# A minibinder against an SCO family protein

Let's begin with the surface our binder covers. It lies on an SCO family protein from Massilia, where loops, strands and part of a helix form a patch of mixed acidic, basic and hydrophobic side chains.

Here is the target: MTTFNPLRRVLLRTSALAASLIALPLAHANPLPAESLYRLPVPLKDSQGRQFDWRALAGRPLLVTMFYGDCNAACPIIIENLRRTVDQIKPAPGRLAVLMVSLDPLYDTPDSLAQLASSHKLDPAIFRLAVAANETHTRAMAGALQIKYRAVTNGEINHTTRVCLLDAGGKLLASSTQLSPLPDPAFVAQIRLALK

And here is our starting minibinder, 89 residues long: MLEEYKERFEEAMREEYEELVEAFLEDPDGDHDTDGLHEVQREFQEEMEANMTPEQKQDLDEFRKFARALRLEYADKFALIQELVEAAQ

Predicted starting complex, target first:
């Protein structure tokens, strides 16, 4: 008996966007594995106001998570965890990317994301903070990363604290839900394996 | 002014949600999303920003949190309705 999950709905939506990619040489849009999360297009705008699709990060391992800028508890912890994880690994230039995508495109702006990155001293060569244009893409990305989120009474967003590791082709290799500023040793080991 | 915006927003959001649910129930296999809910909030925030003085910045922040809570609540309700209809098939 086969149950179909929300990922099928995500994949169906990506087929409509394949036609828009024909403006790019098809040879540069290499076929993606069936299990690749990059089959989901997610147009984003980064902290410098630059537009890109998250699939442009293909070609190297990716750490990806979601957050929101006015989160005063869990998000600072996860950001520090990511920063220390990268510091502990010390990846060679260009070998690892980190993408952090906002859960609230109506509150987080390029400027607020830039201030957040600066305040946490995130290395701009590795860390890219971004926001989607609308709720549809925000929810699609959250679903792909298995990040559930909902508002609570005070307007805070209660969300899964999950960081995902993707390989160069967008396949989910591992995830961590550790809520601690200290790196998760098992997750660090998985990242090191992906970097080999 | 803040309470007036909240009351107007509650009504507008409810109306948008009801239209979304009606459209979905009439054509469950169609392409439905919650972008309309997002746009209602964006429009209200833009109107508030255009009409507020710098001294009222806290009111805008409070409105954003109020609106975010309501929008996400309706988006979750819509997602639940979609799951229930899918499960009944």
């Amino acid at each position: 008996m086969t149950t179909f999950n929300p990922l099928r709905r995500v994949l169906l939506r990506t087929s409509a966007l394949a036609a828009s990619l024909i403006a790019l040489p098809l040879a540069h849009a290499n076929p993606l594995p069936a299990e690749s999360l990059y089959r989901l297009p997610v147009p984003l705008k980064d902290s410098q106001g630059r537009q890109f699709d998250w699939r442009a990060l293909a070609g190297r391992p990716l750490l990806v998570t979601m957050f929101y800028g006015d989160c005063n508890a869990a998000c600072p912890i996860i950001i520090e965890n990511l920063r220390r994880t990268v510091d502990q690994i010390k990846p060679a230039p260009g070998r690892l990317a980190v993408l952090m995508v906002s859960l609230d495109p109506l509150y987080d702006t390029p400027d607020s994301l830039a201030q957040l990155a600066s305040s946490h001293k995130l290395d701009p060569a590795i860390f890219r903070l971004a926001v989607a244009a609308n709720e549809t893409h925000t929810r699609a990305m959250a679903g792909a990363l298995q990040i559930k989120y909902r508002a609570v009474t005070n307007g805070e967003i209660n969300h899964t604290t999950r960081v995902c590791l993707l390989d160069a082709g967008g396949k989910l290799l591992a995830s961590s839900t550790q809520l601690s500023p200290l790196p998760d040793p098992a997750f660090v080991a998985q990242i090191r394996l992906a970097l080999k | 002014m803040l309470e007036e915006y909240k009351e107007r927003f509650e009504e507008a959001m409810r109306e948008e949600y009801e239209e979304l649910v009606e459209a979905f129930l009439e054509d469950p296999d169609g392409d439905h999303d919650t972008d309309g809910l997002h746009e209602v909030q964006r429009e209200f925030q833009e109107e508030m920003e255009a009409n507020m003085t710098p001294e009222q910045k806290q009111d805008l922040d409070e409105f954003r949190k109020f609106a975010r809570a309501l929008r996400l609540e309706y988006a979750d309700k819509f997602a639940l309705i979609q799951e229930l209809v899918e499960a009944a098939q």

The structures are all computed, so every effect on binding is a prediction, not a measurement.

The binder's second helix lies against target L106, N134 and T136. Its third helix meets target Y107 and the hydrophobic Y149, A151 and I157, and pairs charges with D70, D104, E135 and R139. Each candidate is made from the best design so far and compared with it.

## 1. D31P, D35N and D76L

Binder D31, in a loop, has no lasting contact. D35, in helix 2, hydrogen-bonds to target T136, and D76, in helix 3, forms a salt bridge with target R139.

Following these mutations, predicted binding is greatly reduced, and no reliable placement emerges. Removing interface carboxylates may be responsible, but the proline could also distort the loop.

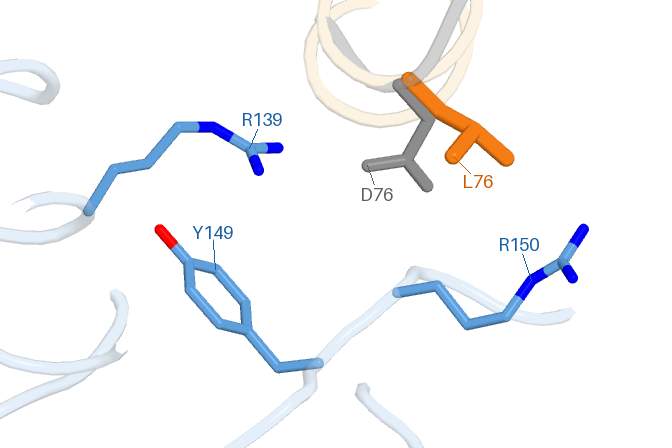
D76L overlaid on the earlier pose, with the old side chain gray, the new one orange, and target R139, Y149 and R150 blue. Dashes in these pictures mark polar contacts in a single prediction; the text goes by what most predictions agree on, which may be fewer bonds.

## 2. T34V

Binder T34, just before helix 2, only grazes target E135 and T136.

The modelled interaction gains strength over the starting design, so we keep T34V. Valine rests against target E135. It has a methyl where threonine has a hydroxyl, which plausibly suits the glutamate's hydrocarbon stem.

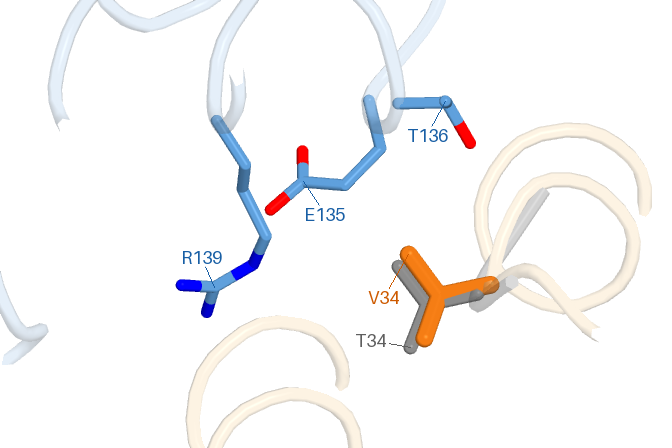
T34V beside target E135, T136 and R139.

## 3. Q41E and R64G

Binder Q41, in helix 2, leans on target L106, while R64, in helix 3, leans on target Y107.

Per the model, this pair probably impairs recognition severely, leaving the binder's position uncertain. Glycine removes a packing side chain and tends to weaken helices, while glutamate puts a charge beside leucine. Either could hurt.

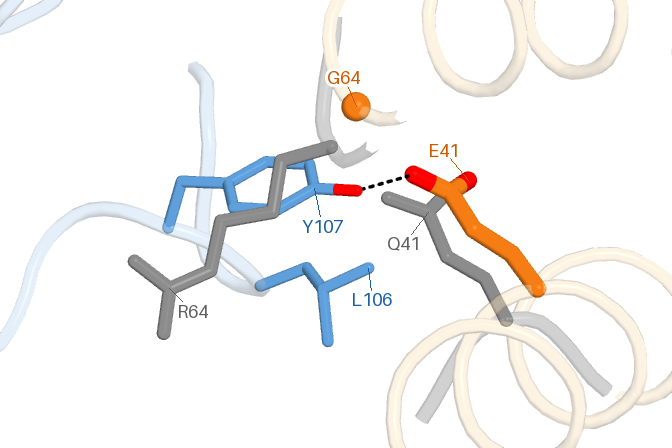
Q41E and R64G with target L106 and Y107.

## 4. D35E, D61S and R68L

Binder D35 hydrogen-bonds to target N134 and T136, and D61, in helix 3, to target Y107. Further along that helix, R68 forms salt bridges with target D70 and D104, bonds to the G155 backbone, and touches Y68 and I157.

The predicted complex is far looser than with the best design so far, and has no dependable arrangement. Leucine cannot reproduce arginine's polar network, a likely cost, although the other mutations may contribute.

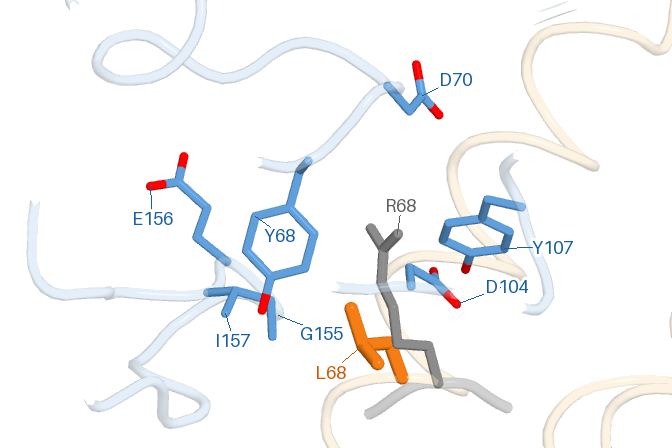
R68L among target Y68, D70, D104, Y107, G155, E156 and I157.

## 5. D33R, D61H and R68Y

Binder loop residue D33 touches target T136, D61 bonds to target Y107, and R68 pairs with the target's aspartates.

This variant is predicted to be a much worse binder than the best design so far, with no trustworthy contacts to inspect. Tyrosine can donate a hydrogen bond but lacks a positive charge, which may explain part of the loss.

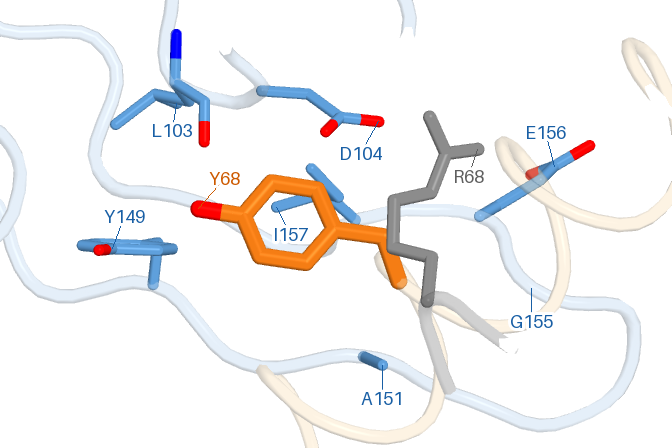
R68Y overlaid on the earlier pose, with target L103, D104, Y149, A151, G155, E156 and I157.

## 6. Q58E, L60F and A79E

These positions all lie in binder helix 3, and none makes a consistent contact with the target.

Following the mutations, predicted binding is enhanced, and we carry all three forward. E79 forms a salt bridge with target R139, already the partner of binder D76. That is an appealing explanation, but E58 and F60, though still without steady contacts, could help indirectly.

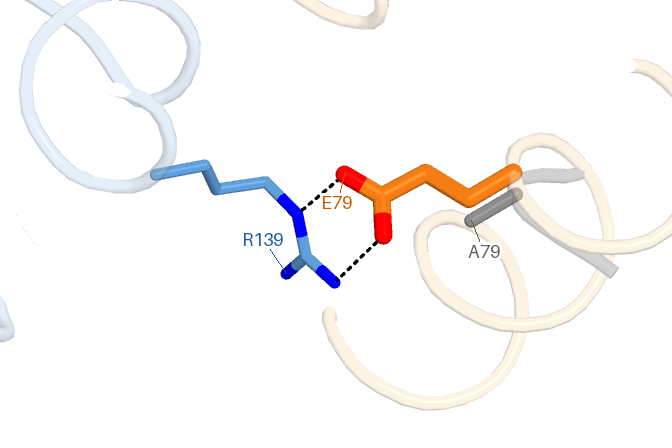
A79E with target R139.

## 7. L72M

Binder L72, in helix 3, sits against target Y149, A151 and I157.

The computed interaction keeps roughly the strength of the best design so far, so leucine stays. Methionine touches the same residues, suggesting that either hydrophobic side chain fits. Binder Q45 also gains a hydrogen bond to the target's L106 backbone, without evident benefit.

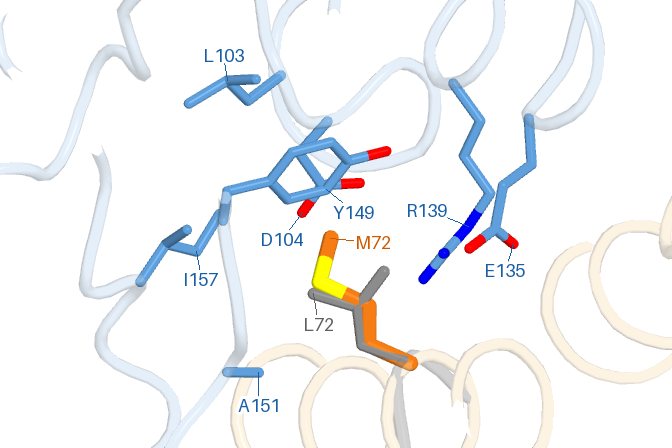
L72M, with the old binder overlaid on the new pose, among target L103, D104, E135, R139, Y149, A151 and I157.

## 8. D33R and L72P

Binder D33 meets target T136, and L72 covers the hydrophobic patch we just visited.

According to the model, these mutations probably do great damage to recognition, and no clear binding mode remains. Proline likely disrupts helix 3, though we cannot separate its effect from that of D33R.

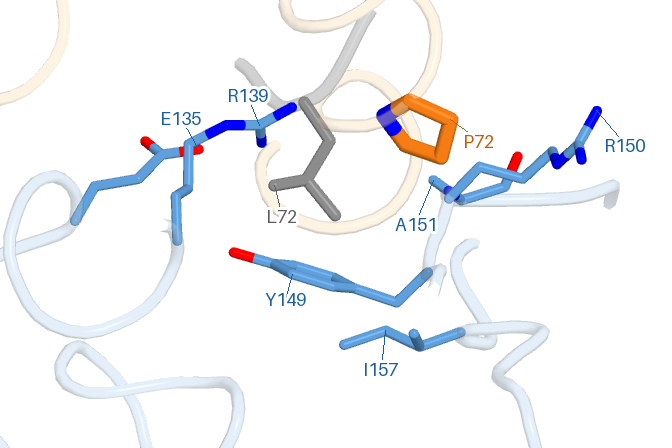
L72P overlaid on the earlier pose, with target E135, R139, Y149, R150, A151 and I157.

## 9. D35H and E79Q

Binder D35 bonds to target N134 and T136, while E79 pairs with target R139.

The complex is expected to be much looser than with the best design so far, and its geometry is unresolved. Histidine may be too bulky for aspartate's hydrogen bonds, and neutral glutamine cannot keep the salt bridge.

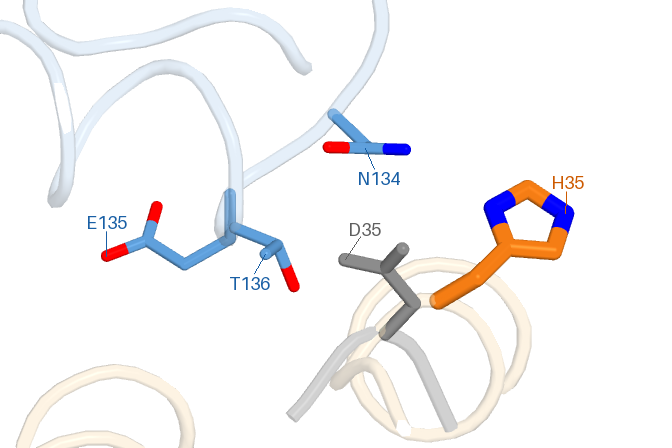
D35H beside target N134, E135 and T136.

## 10. D35N, Q41R and R68E

Here we change binder D35 at target N134 and T136, Q41 at target L106, and R68 at target D70 and D104.

The prediction is a far worse binder than the best design so far, with no convincing placement. Glutamate at 68 would presumably repel the target's aspartates, although the helix 2 mutations may matter too.

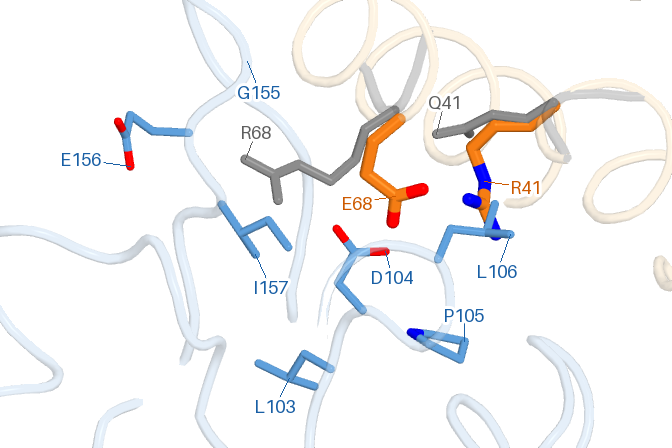
R68E and Q41R overlaid on the earlier pose, with target L103, D104, P105, L106, G155, E156 and I157.

## 11. H38M, Q41L and R68D

Binder H38, in helix 2, lies against target P105 and L106. Q41 also touches L106, and R68 engages the target's aspartates.

Following these mutations, computed binding falls sharply, and the binder cannot be placed with confidence. Charge reversal is again a suspect. Whatever the hydrophobic replacements contribute, they do not rescue this candidate.

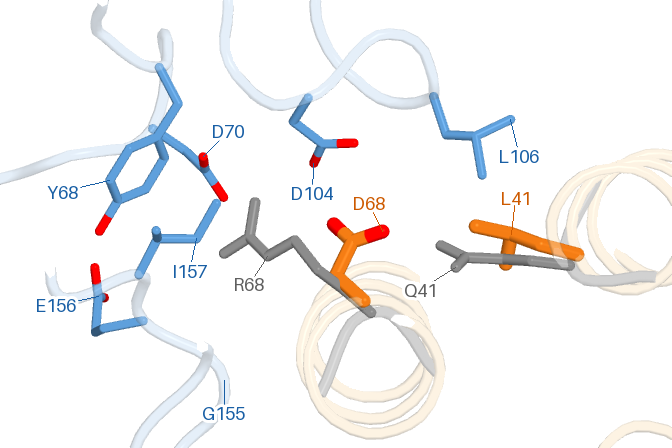
R68D and Q41L overlaid on the earlier pose, with target Y68, D70, D104, L106, G155, E156 and I157.

## 12. R64L and L72M

Binder R64 rests on target Y107, and L72 on target Y149, A151 and I157.

The predicted interaction gains strength over the best design so far, and we keep both mutations. L64 retains the Y107 contact. M72 covers leucine's patch, also touches target D104, and hydrogen-bonds through its backbone to target R139. Binder R68 now reaches target A151, and the Q45 bond returns.

Because L72M alone makes little difference, the gain seems to need R64L, by itself or together with methionine. Perhaps a compact hydrophobic side chain lets the helix settle more comfortably against the tyrosine.

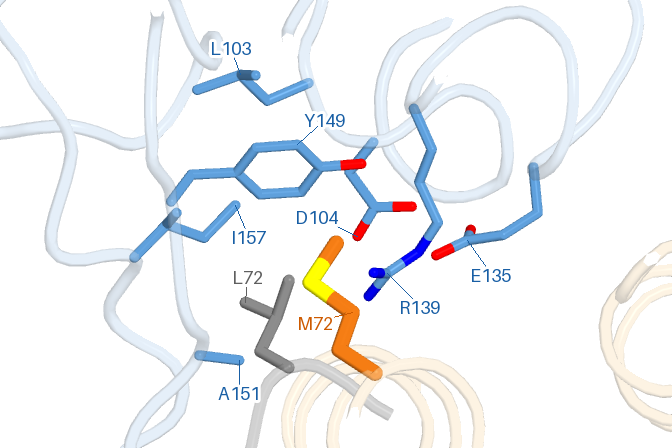
L72M among target L103, D104, E135, R139, Y149, A151 and I157.

## 13. H38D and R42Q

Binder H38 now touches target P105, L106 and N134 and bonds to the E135 backbone. R42, a turn along helix 2, lies against target L106.

The model suggests that this pair greatly impairs recognition, and offers no firm pose. Aspartate may lose the histidine ring's packing while bringing negative charge near target E135. The share due to R42Q is unknown.

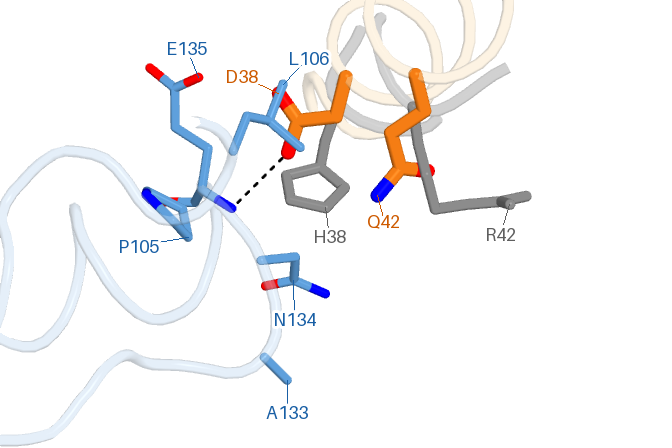
H38D and R42Q with target P105, L106, A133, N134 and E135.

## 14. R42P

This time only binder R42, beside target L106, changes.

The modelled complex is likely far looser than with the best design so far, with no well-defined orientation. Proline lacks the backbone hydrogen a helix needs, so the loss may reflect damage to helix 2 as much as the missing arginine.

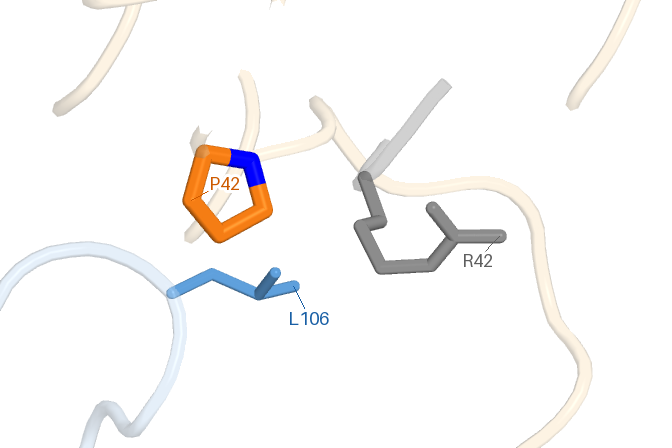
R42P overlaid on the earlier pose, with target L106.

## 15. L64F

Binder L64 sits against target Y107, and this mutation makes it aromatic.

The variant is predicted to be a much worse binder than the best design so far. F64 touches target L106 and Y107, and binder K65 gains a salt bridge with target E156. However, R68 loses its contacts with target Y68 and A151, and M72 loses target D104. The larger ring may shift helix 3 out of a better fit.

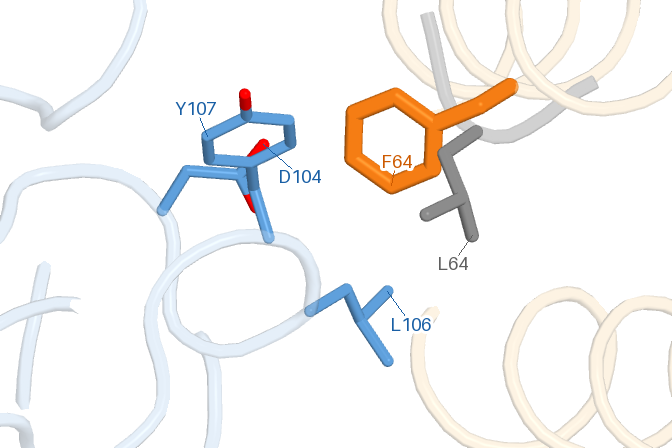
L64F with target D104, L106 and Y107.

## The final design and its interface

Our best design overall is candidate 12, which carries T34V, Q58E, L60F, R64L, L72M and A79E and is predicted to bind far better than the start.

Its sequence is: MLEEYKERFEEAMREEYEELVEAFLEDPDGDHDVDGLHEVQREFQEEMEANMTPEQKEDFDEFLKFARALRMEYADKFELIQELVEAAQ

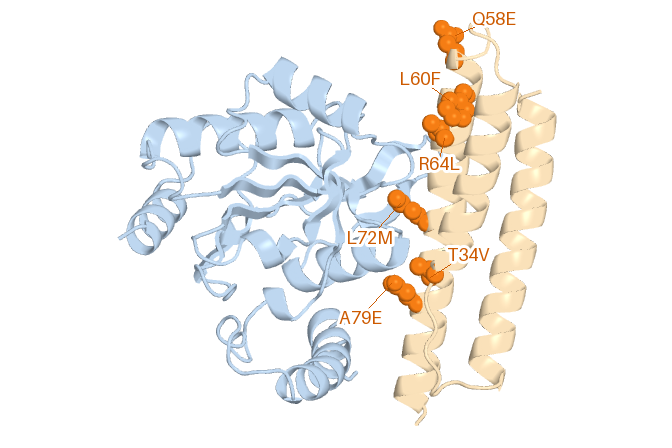
The final complex, with the target pale blue, the binder pale orange, and side chains that differ from the start as orange spheres.

So what does this target want? Along binder helix 3, the predictions favor complementary charges: R68 against target D70 and D104, the untested R71 against target D104 and E135, and acids at 76 and 79 against target R139. They also favor moderately sized hydrophobic residues, with leucine at 64 on target Y107 and methionine at 72 on target Y149, A151 and I157, where leucine also fits.

In and just before helix 2, the favored design has valine at 34, aspartate at 35 to bond with target N134 and T136, and H38, Q41 and R42 around target L106.

The predictions argue against proline in the contact helices and phenylalanine at 64. They also disfavor every candidate that replaces D35, H38 or R68, although those mutations always come with others. The safest reading is to preserve that polar network and refine the packing around it.